# Side-chain preferences of a minibinder against rat maleylacetoacetate isomerase

The target is the GST C-terminal domain of maleylacetoacetate isomerase from Rattus norvegicus. The site is largely helical and mixes nonpolar surface with polar and charged side chains.

Target sequence: DPQKRAIVRMISDLIASGIQPLQNLSVLKQVGQENQMPWAQKAITSGFNALEKILQSTAGKYCVGDEVSMADVCLAPQVANAERFKVDLSPYPTISHINKALLALEAFQVSHPCRQPDTPA

Starting design, a 64-residue minibinder: MSVVDRLRALLRRIRRENPSLAEALRMVNRFIRENADASPADRLKLQVMGFYFLVRYEYMLANQ

Computed backbone of the complex, before any changes:
């Protein structure tokens, strides 16, 4: 379904470029170690606020309907990152529900940071 | 060696060699592309494992 694929790509790109801090390395170095936690929390919260609203219109069991897609591949690592930075997820029930469903799947269980021996701490 | 094990080896190399975030991203994405013929289950594992690694790698670099 071309429309479904386009929605999946939009959500995946939003997560990868808008929420993930891959483009913020220079800012993280500039704010210093003691300020990285509040900075990361702010960035994640801002992104999750937007993502939660989008998922309310697209989600079924997973990010887009009931089939695992690239959007889910992007989402699960970001939720794990949010938990590491102690972001309160109570405002994001759709994100949380989807993440719980994903963690029931073998691919997401074996890939979770706690199970990868060389994942950066 | 399984394709998943080969990705784990690449990720260990990335940690050891400490390349830039951009270079690490290119290395992981290239590996996934070169193994597009893997089973659907293995391809999903590679994608998830790669993204988990890259999300955390950025914070590791920031703390160096």
């Amino acid at each position: 379904d071309p429309q479904k694929r386009a929605i999946v790509r939009m959500i995946s790109d939003l997560i990868a470029s808008g929420i993930q801090p891959l483009q913020n390395l220079s800012v993280l170095k500039q704010v210093g170690q003691e300020n990285q936690m509040p900075w990361a929390q702010k960035a994640i919260t801002s992104g999750f606020n937007a993502l939660e609203k989008i998922l309310q219109s697209t989600a079924g069991k997973y990010c887009v309907g009931d089939e695992v897609s690239m959007a889910d591949v992007c989402l699960a690592p970001q939720v794990a990152n949010a938990e590491r930075f102690k972001v309160d997820l109570s405002p994001y029930p759709t994100i949380s529900h989807i993440n719980k469903a994903l963690l029931a799947l073998e691919a997401f269980q074996v890939s979770h940071p706690c199970r990868q021996p060389d994942t950066p701490a | 060696m399984s394709v998943v094990d080969r990705l784990r080896a690449l990720l260990r190399r990335i940690r050891r060699e400490n390349p830039s975030l951009a270079e690490a991203l290119r290395m992981v994405n290239r590996f996934i592309r070169e193994n597009a013929d893997a089973s659907p289950a293995d391809r999903l594992k590679l994608q998830v494992m790669g993204f988990y690694f890259l999300v955390r790698y950025e914070y590791m670099l920031a703390n160096q």

All structures and binding outcomes here are computed predictions, and none comes from an experiment. Each design is made from and compared with the best so far, called the parent. Mutations are always in the binder, and lie in its helix 3 unless stated otherwise.

## The middle of helix 3

The first design carries Gln47→Ser + Tyr52→Arg. In the parent, Gln47 rests on target Val73, and Tyr52 covers target Ala76, Pro77, Ala80 and Ser111. Predicted affinity is far lower, and the model cannot place the binder reliably. A charge probably suits the tyrosine's mostly nonpolar patch poorly, though either mutation could be responsible.

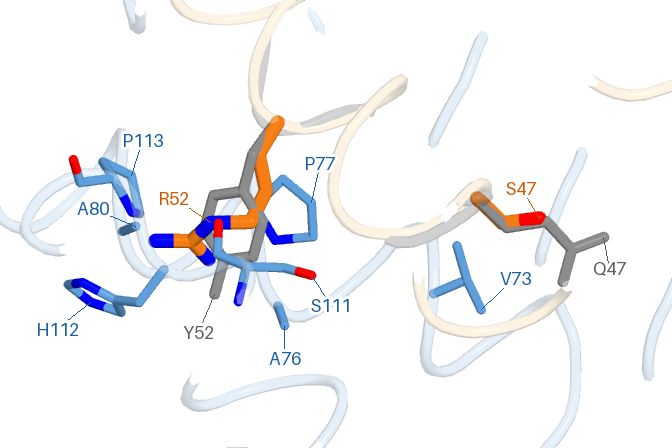
Tyr52→Arg + Gln47→Ser laid onto the parent's pose near target Val73, Ala76 and Pro77, with old side chains gray, new ones orange and target residues blue. Only one of the repeated predictions is pictured each time, with dashes for its possible hydrogen bonds; the text counts only contacts that most of the models share.

Tyr52→Ser + Arg56→His + Glu58→Met alters the same tyrosine, an arginine lying against target Arg84, and a glutamate that touches target Leu22 and hydrogen-bonds to the backbone of target Asn24. The calculation disfavors the design. No dependable binding mode emerges, so loss of the aromatic ring is only one possible cause.

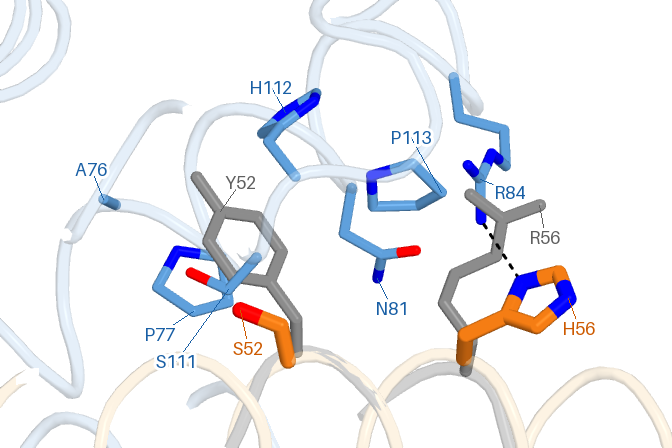
Tyr52→Ser + Arg56→His with target Ala76, Pro77 and Arg84.

Arg56→Asp reverses the charge of the residue lying against target Arg84. It is predicted to stabilize the complex greatly, and this design becomes the parent. Asp56 forms a salt bridge with Arg84, and binder Tyr59 now leans on that arginine too. The gain most likely comes from turning repulsion between neighboring positive charges into attraction.

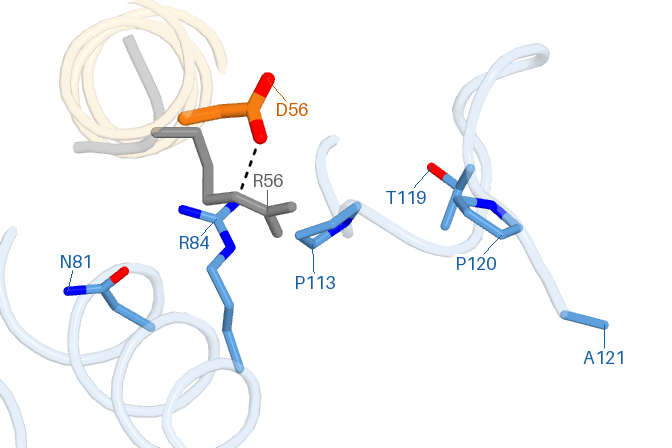
Arg56→Asp with target Asn81, Arg84 and Pro113.

Phe51→Met + Glu58→Thr + Leu61→Trp replaces a ring that sits on target Met70, Val73 and Cys74, along with residues that both touch target Leu25. Predicted affinity is about the same, and the parent stays. On the target, Met51 meets Val73, Cys74 and Pro77, Thr58 meets Leu22, and Trp61 remains on Leu25. The design seems to trade one set of packing contacts for a comparable one.

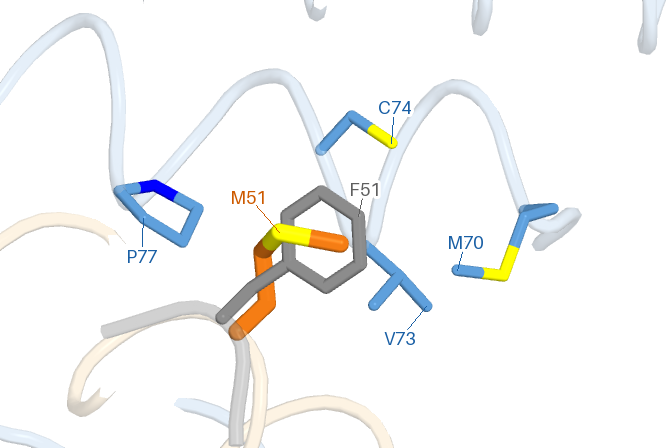
Phe51→Met with target Met70, Val73, Cys74 and Pro77.

## The N-terminal end of helix 3

In Lys45→Arg + Val48→Ala, the original lysine forms a salt bridge with target Glu106 and touches Ala107, while the valine nestles among target Val73, Phe108 and Ser111. The pair is expected to hurt. Arg45 preserves the salt bridge, but Ala48 reaches only Phe108, which suggests that thinner packing at position 48 is the main cost.

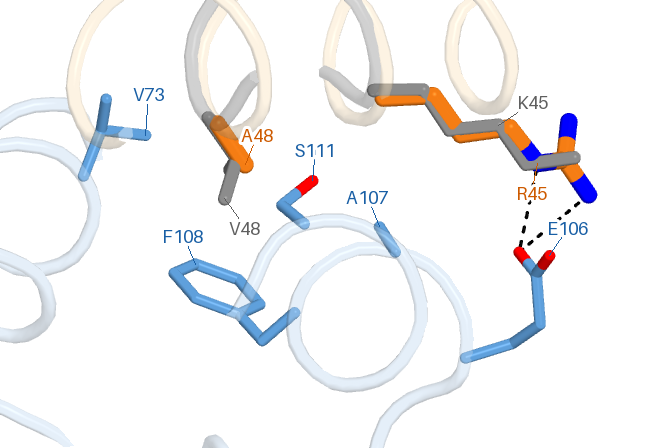
Val48→Ala + Lys45→Arg with target Val73, Glu106 and Phe108.

Leu44→Gln + Lys45→Glu changes the leucine lying on target Val68 and Ala107 and the lysine paired with target Glu106. By the model, this design is far less likely to bind, and its placement is uncertain. Plausibly, Glu45 repels Glu106 while the polar glutamine substitutes poorly on a hydrophobic surface, but their shares cannot be separated.

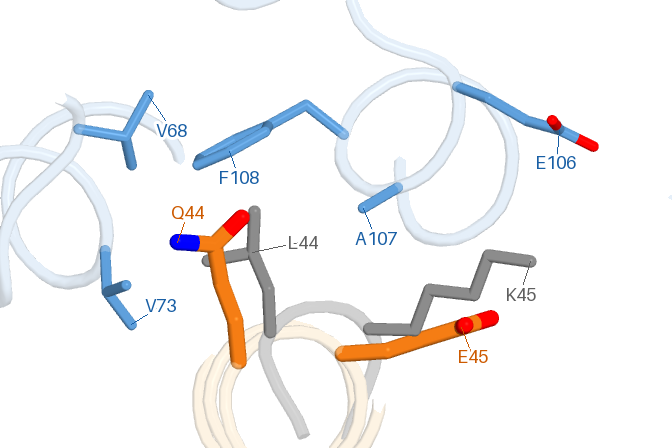
Leu44→Gln + Lys45→Glu with target Val68, Glu106 and Ala107.

## The C-terminal tip and the face behind it

Leu25→Arg + Asn63→Gln involves the binder's own Leu25, in helix 2, which has no lasting target contact, and Asn63, which hydrogen-bonds to target Gln36. Predicted affinity is higher, and both mutations are carried forward. Arg25 only grazes target Gln20, and Gln63 keeps the hydrogen bond. The longer amide may reach its partner more comfortably, though neither mutation is tested alone.

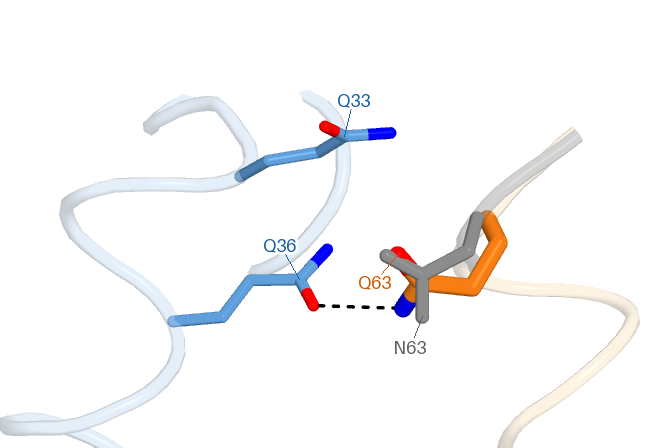
Asn63→Gln with target Gln33 and Gln36.

Next comes Tyr52→Ile + Asp56→Tyr + Glu58→Leu. In this parent, Tyr52 spreads over target Ala76, Pro77, Ser111, His112 and Pro113, Asp56 pairs with target Arg84, and Glu58 touches target Leu22 and Leu25. The calculation strongly disfavors the design and finds no trustworthy arrangement for it. Giving up both the salt bridge and the broad ring at position 52 is a likely cause.

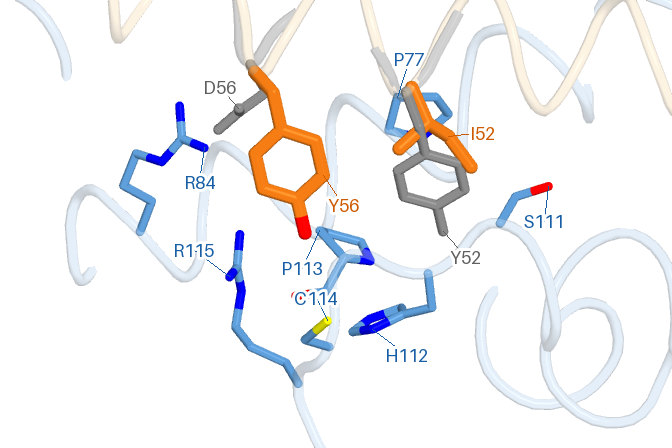
Tyr52→Ile + Asp56→Tyr laid onto the parent's pose near target Pro77, Arg84 and Ser111.

Gln63→Thr exchanges the amide bonded to target Gln36 for a short, branched side chain. This is predicted to destabilize the complex. Thr63 scarcely reaches Gln36, which instead hydrogen-bonds to the backbone of binder Ala62. That bond apparently does not make up for the glutamine.

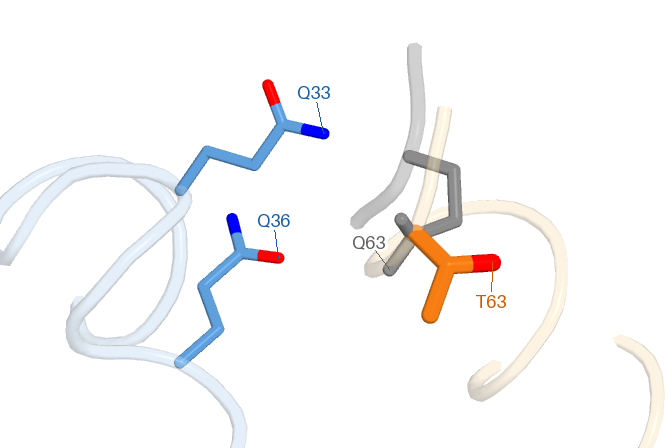
Gln63→Thr with target Gln33 and Gln36.

Lys45→Ser + Ala62→Asp + Gln63→Leu spans both ends of the helix. Lys45 pairs with target Glu106, Ala62 brushes target Leu25, Lys29 and Gln36, and Gln63 bonds to that same glutamine. Predicted affinity is much lower. Asp62 rests on target Leu25 and gains a salt bridge with Lys29, but Ser45 retains only target Ala107, and Leu63 hardly meets Gln36. The polar interactions lost probably outweigh the one gained.

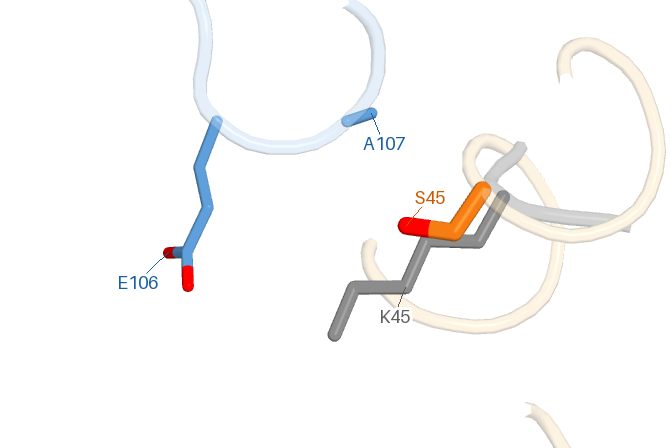
Lys45→Ser with target Glu106 and Ala107.

Met49→Arg changes a residue that lies against target Ser111 and shares a backbone hydrogen bond with it. The calculation has no clear preference, so the methionine stays. Arg49 makes the same contacts, perhaps because a backbone bond depends little on the side chain and both residues are long and flexible.

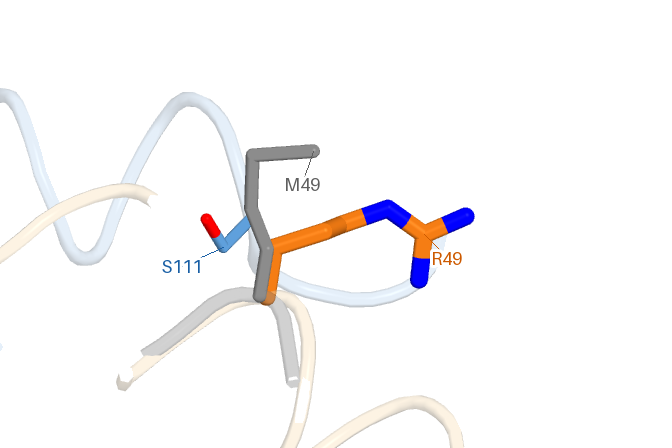
Met49→Arg with target Ser111.

Gln63→His puts an imidazole ring in place of the amide bonded to target Gln36. The model rates this design less likely to bind. His63 still hydrogen-bonds to Gln36, so the contacts do not explain the difference.

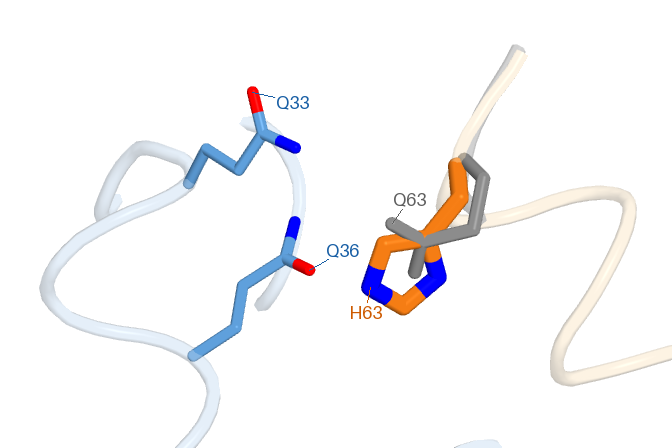
Gln63→His with target Gln33 and Gln36.

## The surface from target Val73 to Phe85

In Gln47→His + Met60→Arg, the glutamine rests on target Val73, whereas the methionine has no regular partner on the target. The combination is expected to hurt. His47 touches target Met70 as well as Val73, Arg60 remains unengaged, and binder Leu61 gains a backbone hydrogen bond with target Lys29. These added contacts offer no obvious reason for the decline.

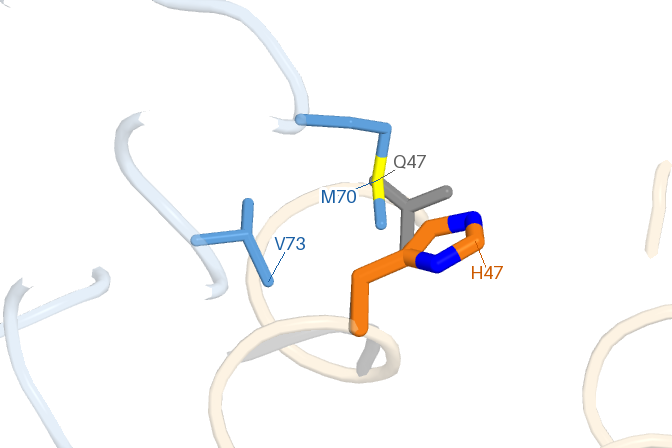
Gln47→His with target Met70 and Val73.

Gln47→Lys + Phe51→Ala + Glu58→Gln replaces the glutamine on target Val73, the ring on target Met70, Val73 and Cys74, and the glutamate on target Leu22 and Leu25. The calculation favors this design, which becomes the parent.

All the new side chains touch lightly: Lys47 at target Met70 and Val73, Ala51 at target Val73 and Pro77, and Gln58 along target Gln20 to Leu25. Binder Val48 trades target Ser111 for Ala107, and binder Tyr52 leaves target His112 and Pro113. Less bulk at 51 or a neutral residue at 58 may let the helix settle better, but the contacts alone do not account for the gain.

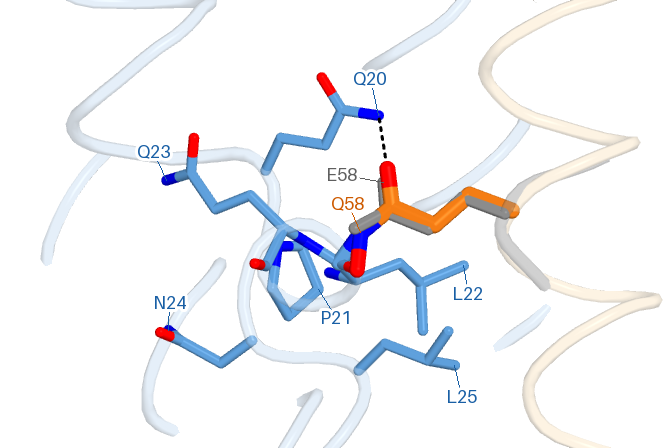
Glu58→Gln with the target stretch from Gln20 to Leu25.

Tyr59→Glu swaps a ring lying against target Arg84 and Phe85 for an acid. Predicted affinity is lower. Glu59 forms a salt bridge with Arg84 but loses Phe85, while binder Tyr52 regains target His112. With binder Asp56 already offering Arg84 a countercharge, aromatic packing is probably worth more here than another acid.

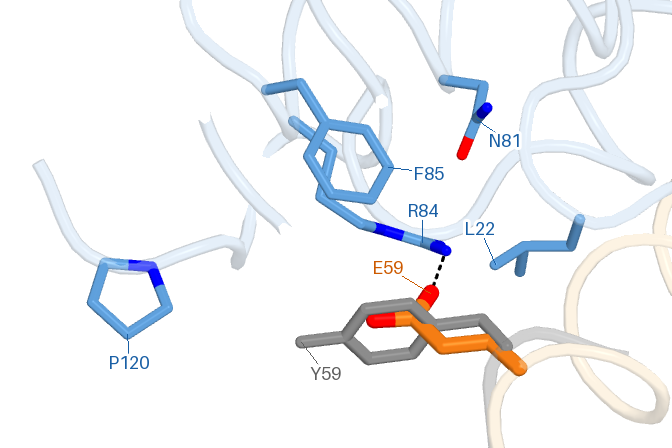
Tyr59→Glu with target Arg84 and Phe85.

Ala51→Leu + Phe53→Ser + Asp56→Pro changes an alanine that skims target Val73 and Pro77, a phenylalanine without persistent target contact, and the partner of target Arg84. It is predicted to destabilize the complex severely. The binder shifts, with Leu51 pressing on target Val73, Cys74 and Pro77, Ser53 unengaged, and Pro56 only grazing Arg84. Proline cannot form the salt bridge and tends to distort helices, making it the likeliest cause, though not an isolated one.

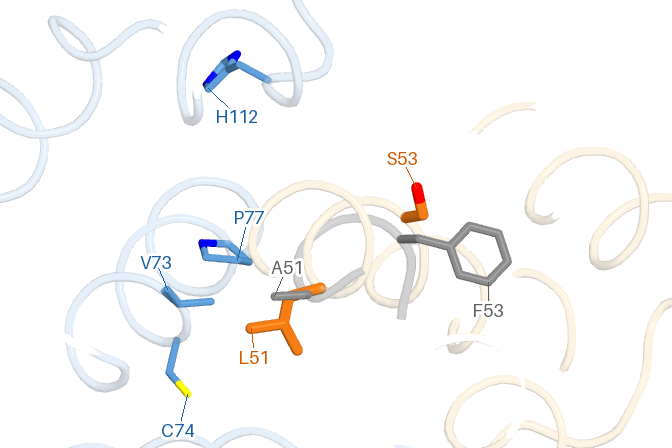
Ala51→Leu + Phe53→Ser with target Val73, Cys74, Pro77 and His112.

In Lys45→Asn + Val55→His + Gln63→Asn, the lysine pairs with target Glu106, the valine sits on target Pro77 and Asn81, and the glutamine bonds to target Gln36. The design is much less likely to bind, by the model. The binder moves, and new hydrogen bonds link His55 to target Gln78 and Tyr59 to target Asn81. However, Asn45 touches only target Ala107 and Asn63 turns to target Gln33. Lost interactions at both ends, perhaps with crowding by the histidine, appear to dominate.

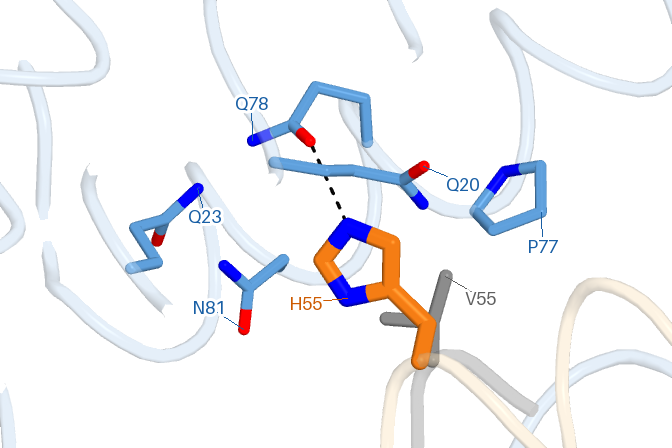
Val55→His with target Pro77, Gln78 and Asn81.

## The rim around target Leu22, Leu25 and Leu28

Ala62→Thr enlarges a residue resting on target Leu28. Predicted affinity is essentially unchanged, and the alanine is kept. Thr62 reaches target Leu25 as well, and binder Tyr52 recovers target His112 and Pro113. This edge seems to have room for a slightly larger side chain without rewarding it.

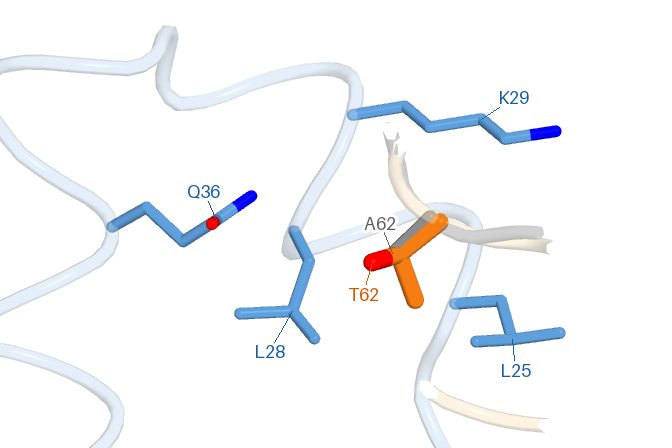
Ala62→Thr with target Leu25, Leu28 and Lys29.

Arg15→Ala + Asp56→Arg + Gln58→Ile alters a helix 1 arginine that brushes target Gln116, the aspartate paired with target Arg84, and the glutamine skimming target Gln20 to Leu25. The calculation disfavors it. Ala15 has no consistent partner, Arg56 just reaches target Pro113, and Ile58 lies on target Leu22. Binder Met49 and Tyr59 pick up target Ser111 and Leu28, respectively, but this probably cannot repay the lost salt bridge.

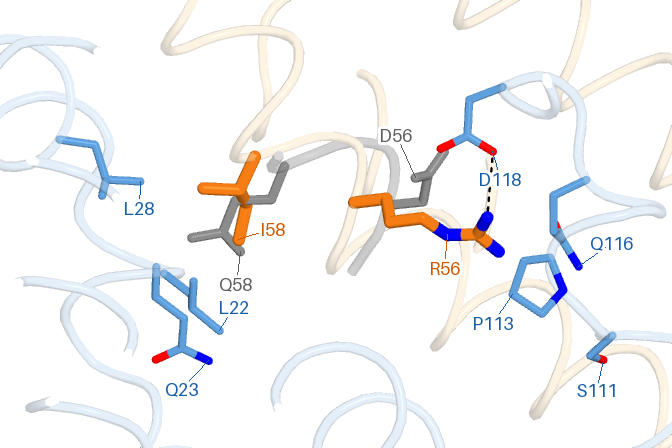
Gln58→Ile + Asp56→Arg with target Leu22, Gln23 and Pro113.

## The interface as a whole

The best design is the parent formed by Gln47→Lys + Phe51→Ala + Glu58→Gln, which also inherits Arg56→Asp and Leu25→Arg + Asn63→Gln. Its predicted affinity is far higher than that of the start, and its interface is modelled with confidence.

Final sequence: MSVVDRLRALLRRIRRENPSLAEARRMVNRFIRENADASPADRLKLKVMGAYFLVDYQYMLAQQ

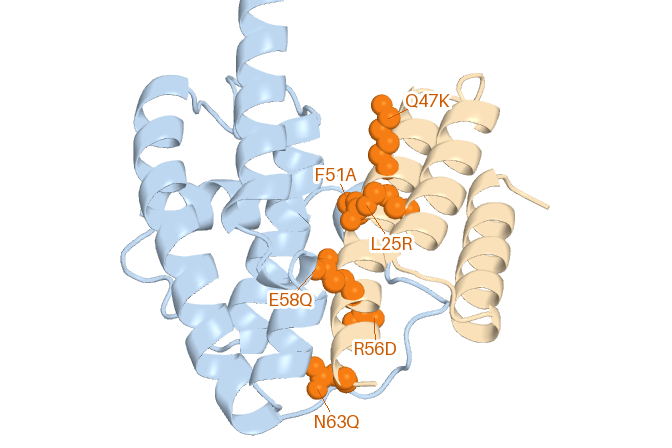
The whole final complex, with the target pale blue, the binder pale orange and side chains that differ from the start as orange spheres.

The predictions favor a binder helix that combines nonpolar packing with matched charges. The clearest preference is for aspartate at position 56, opposite target Arg84. Single mutations also support tyrosine over glutamate at 59, against target Arg84 and Phe85, and glutamine over threonine or histidine at 63, beside target Gln36.

Combined mutations suggest, less directly, a positive residue at binder position 45 for target Glu106, and aliphatic side chains at 44 and 48 for target Val68, Val73, Ala107 and Phe108. They also point to tyrosine at 52 over target Ala76 and Pro77, with a compact valine at 55. Binder position 49 tolerates arginine and 62 tolerates threonine, while 51 needs no large ring and 58 no charge.

The calculations weigh against like charges facing target Arg84 or Glu106, proline within helix 3, and smaller side chains at binder positions 48 and 52. They also disfavor designs that gain new contacts at the expense of the salt bridges at 45 and 56 or the hydrogen bond at 63.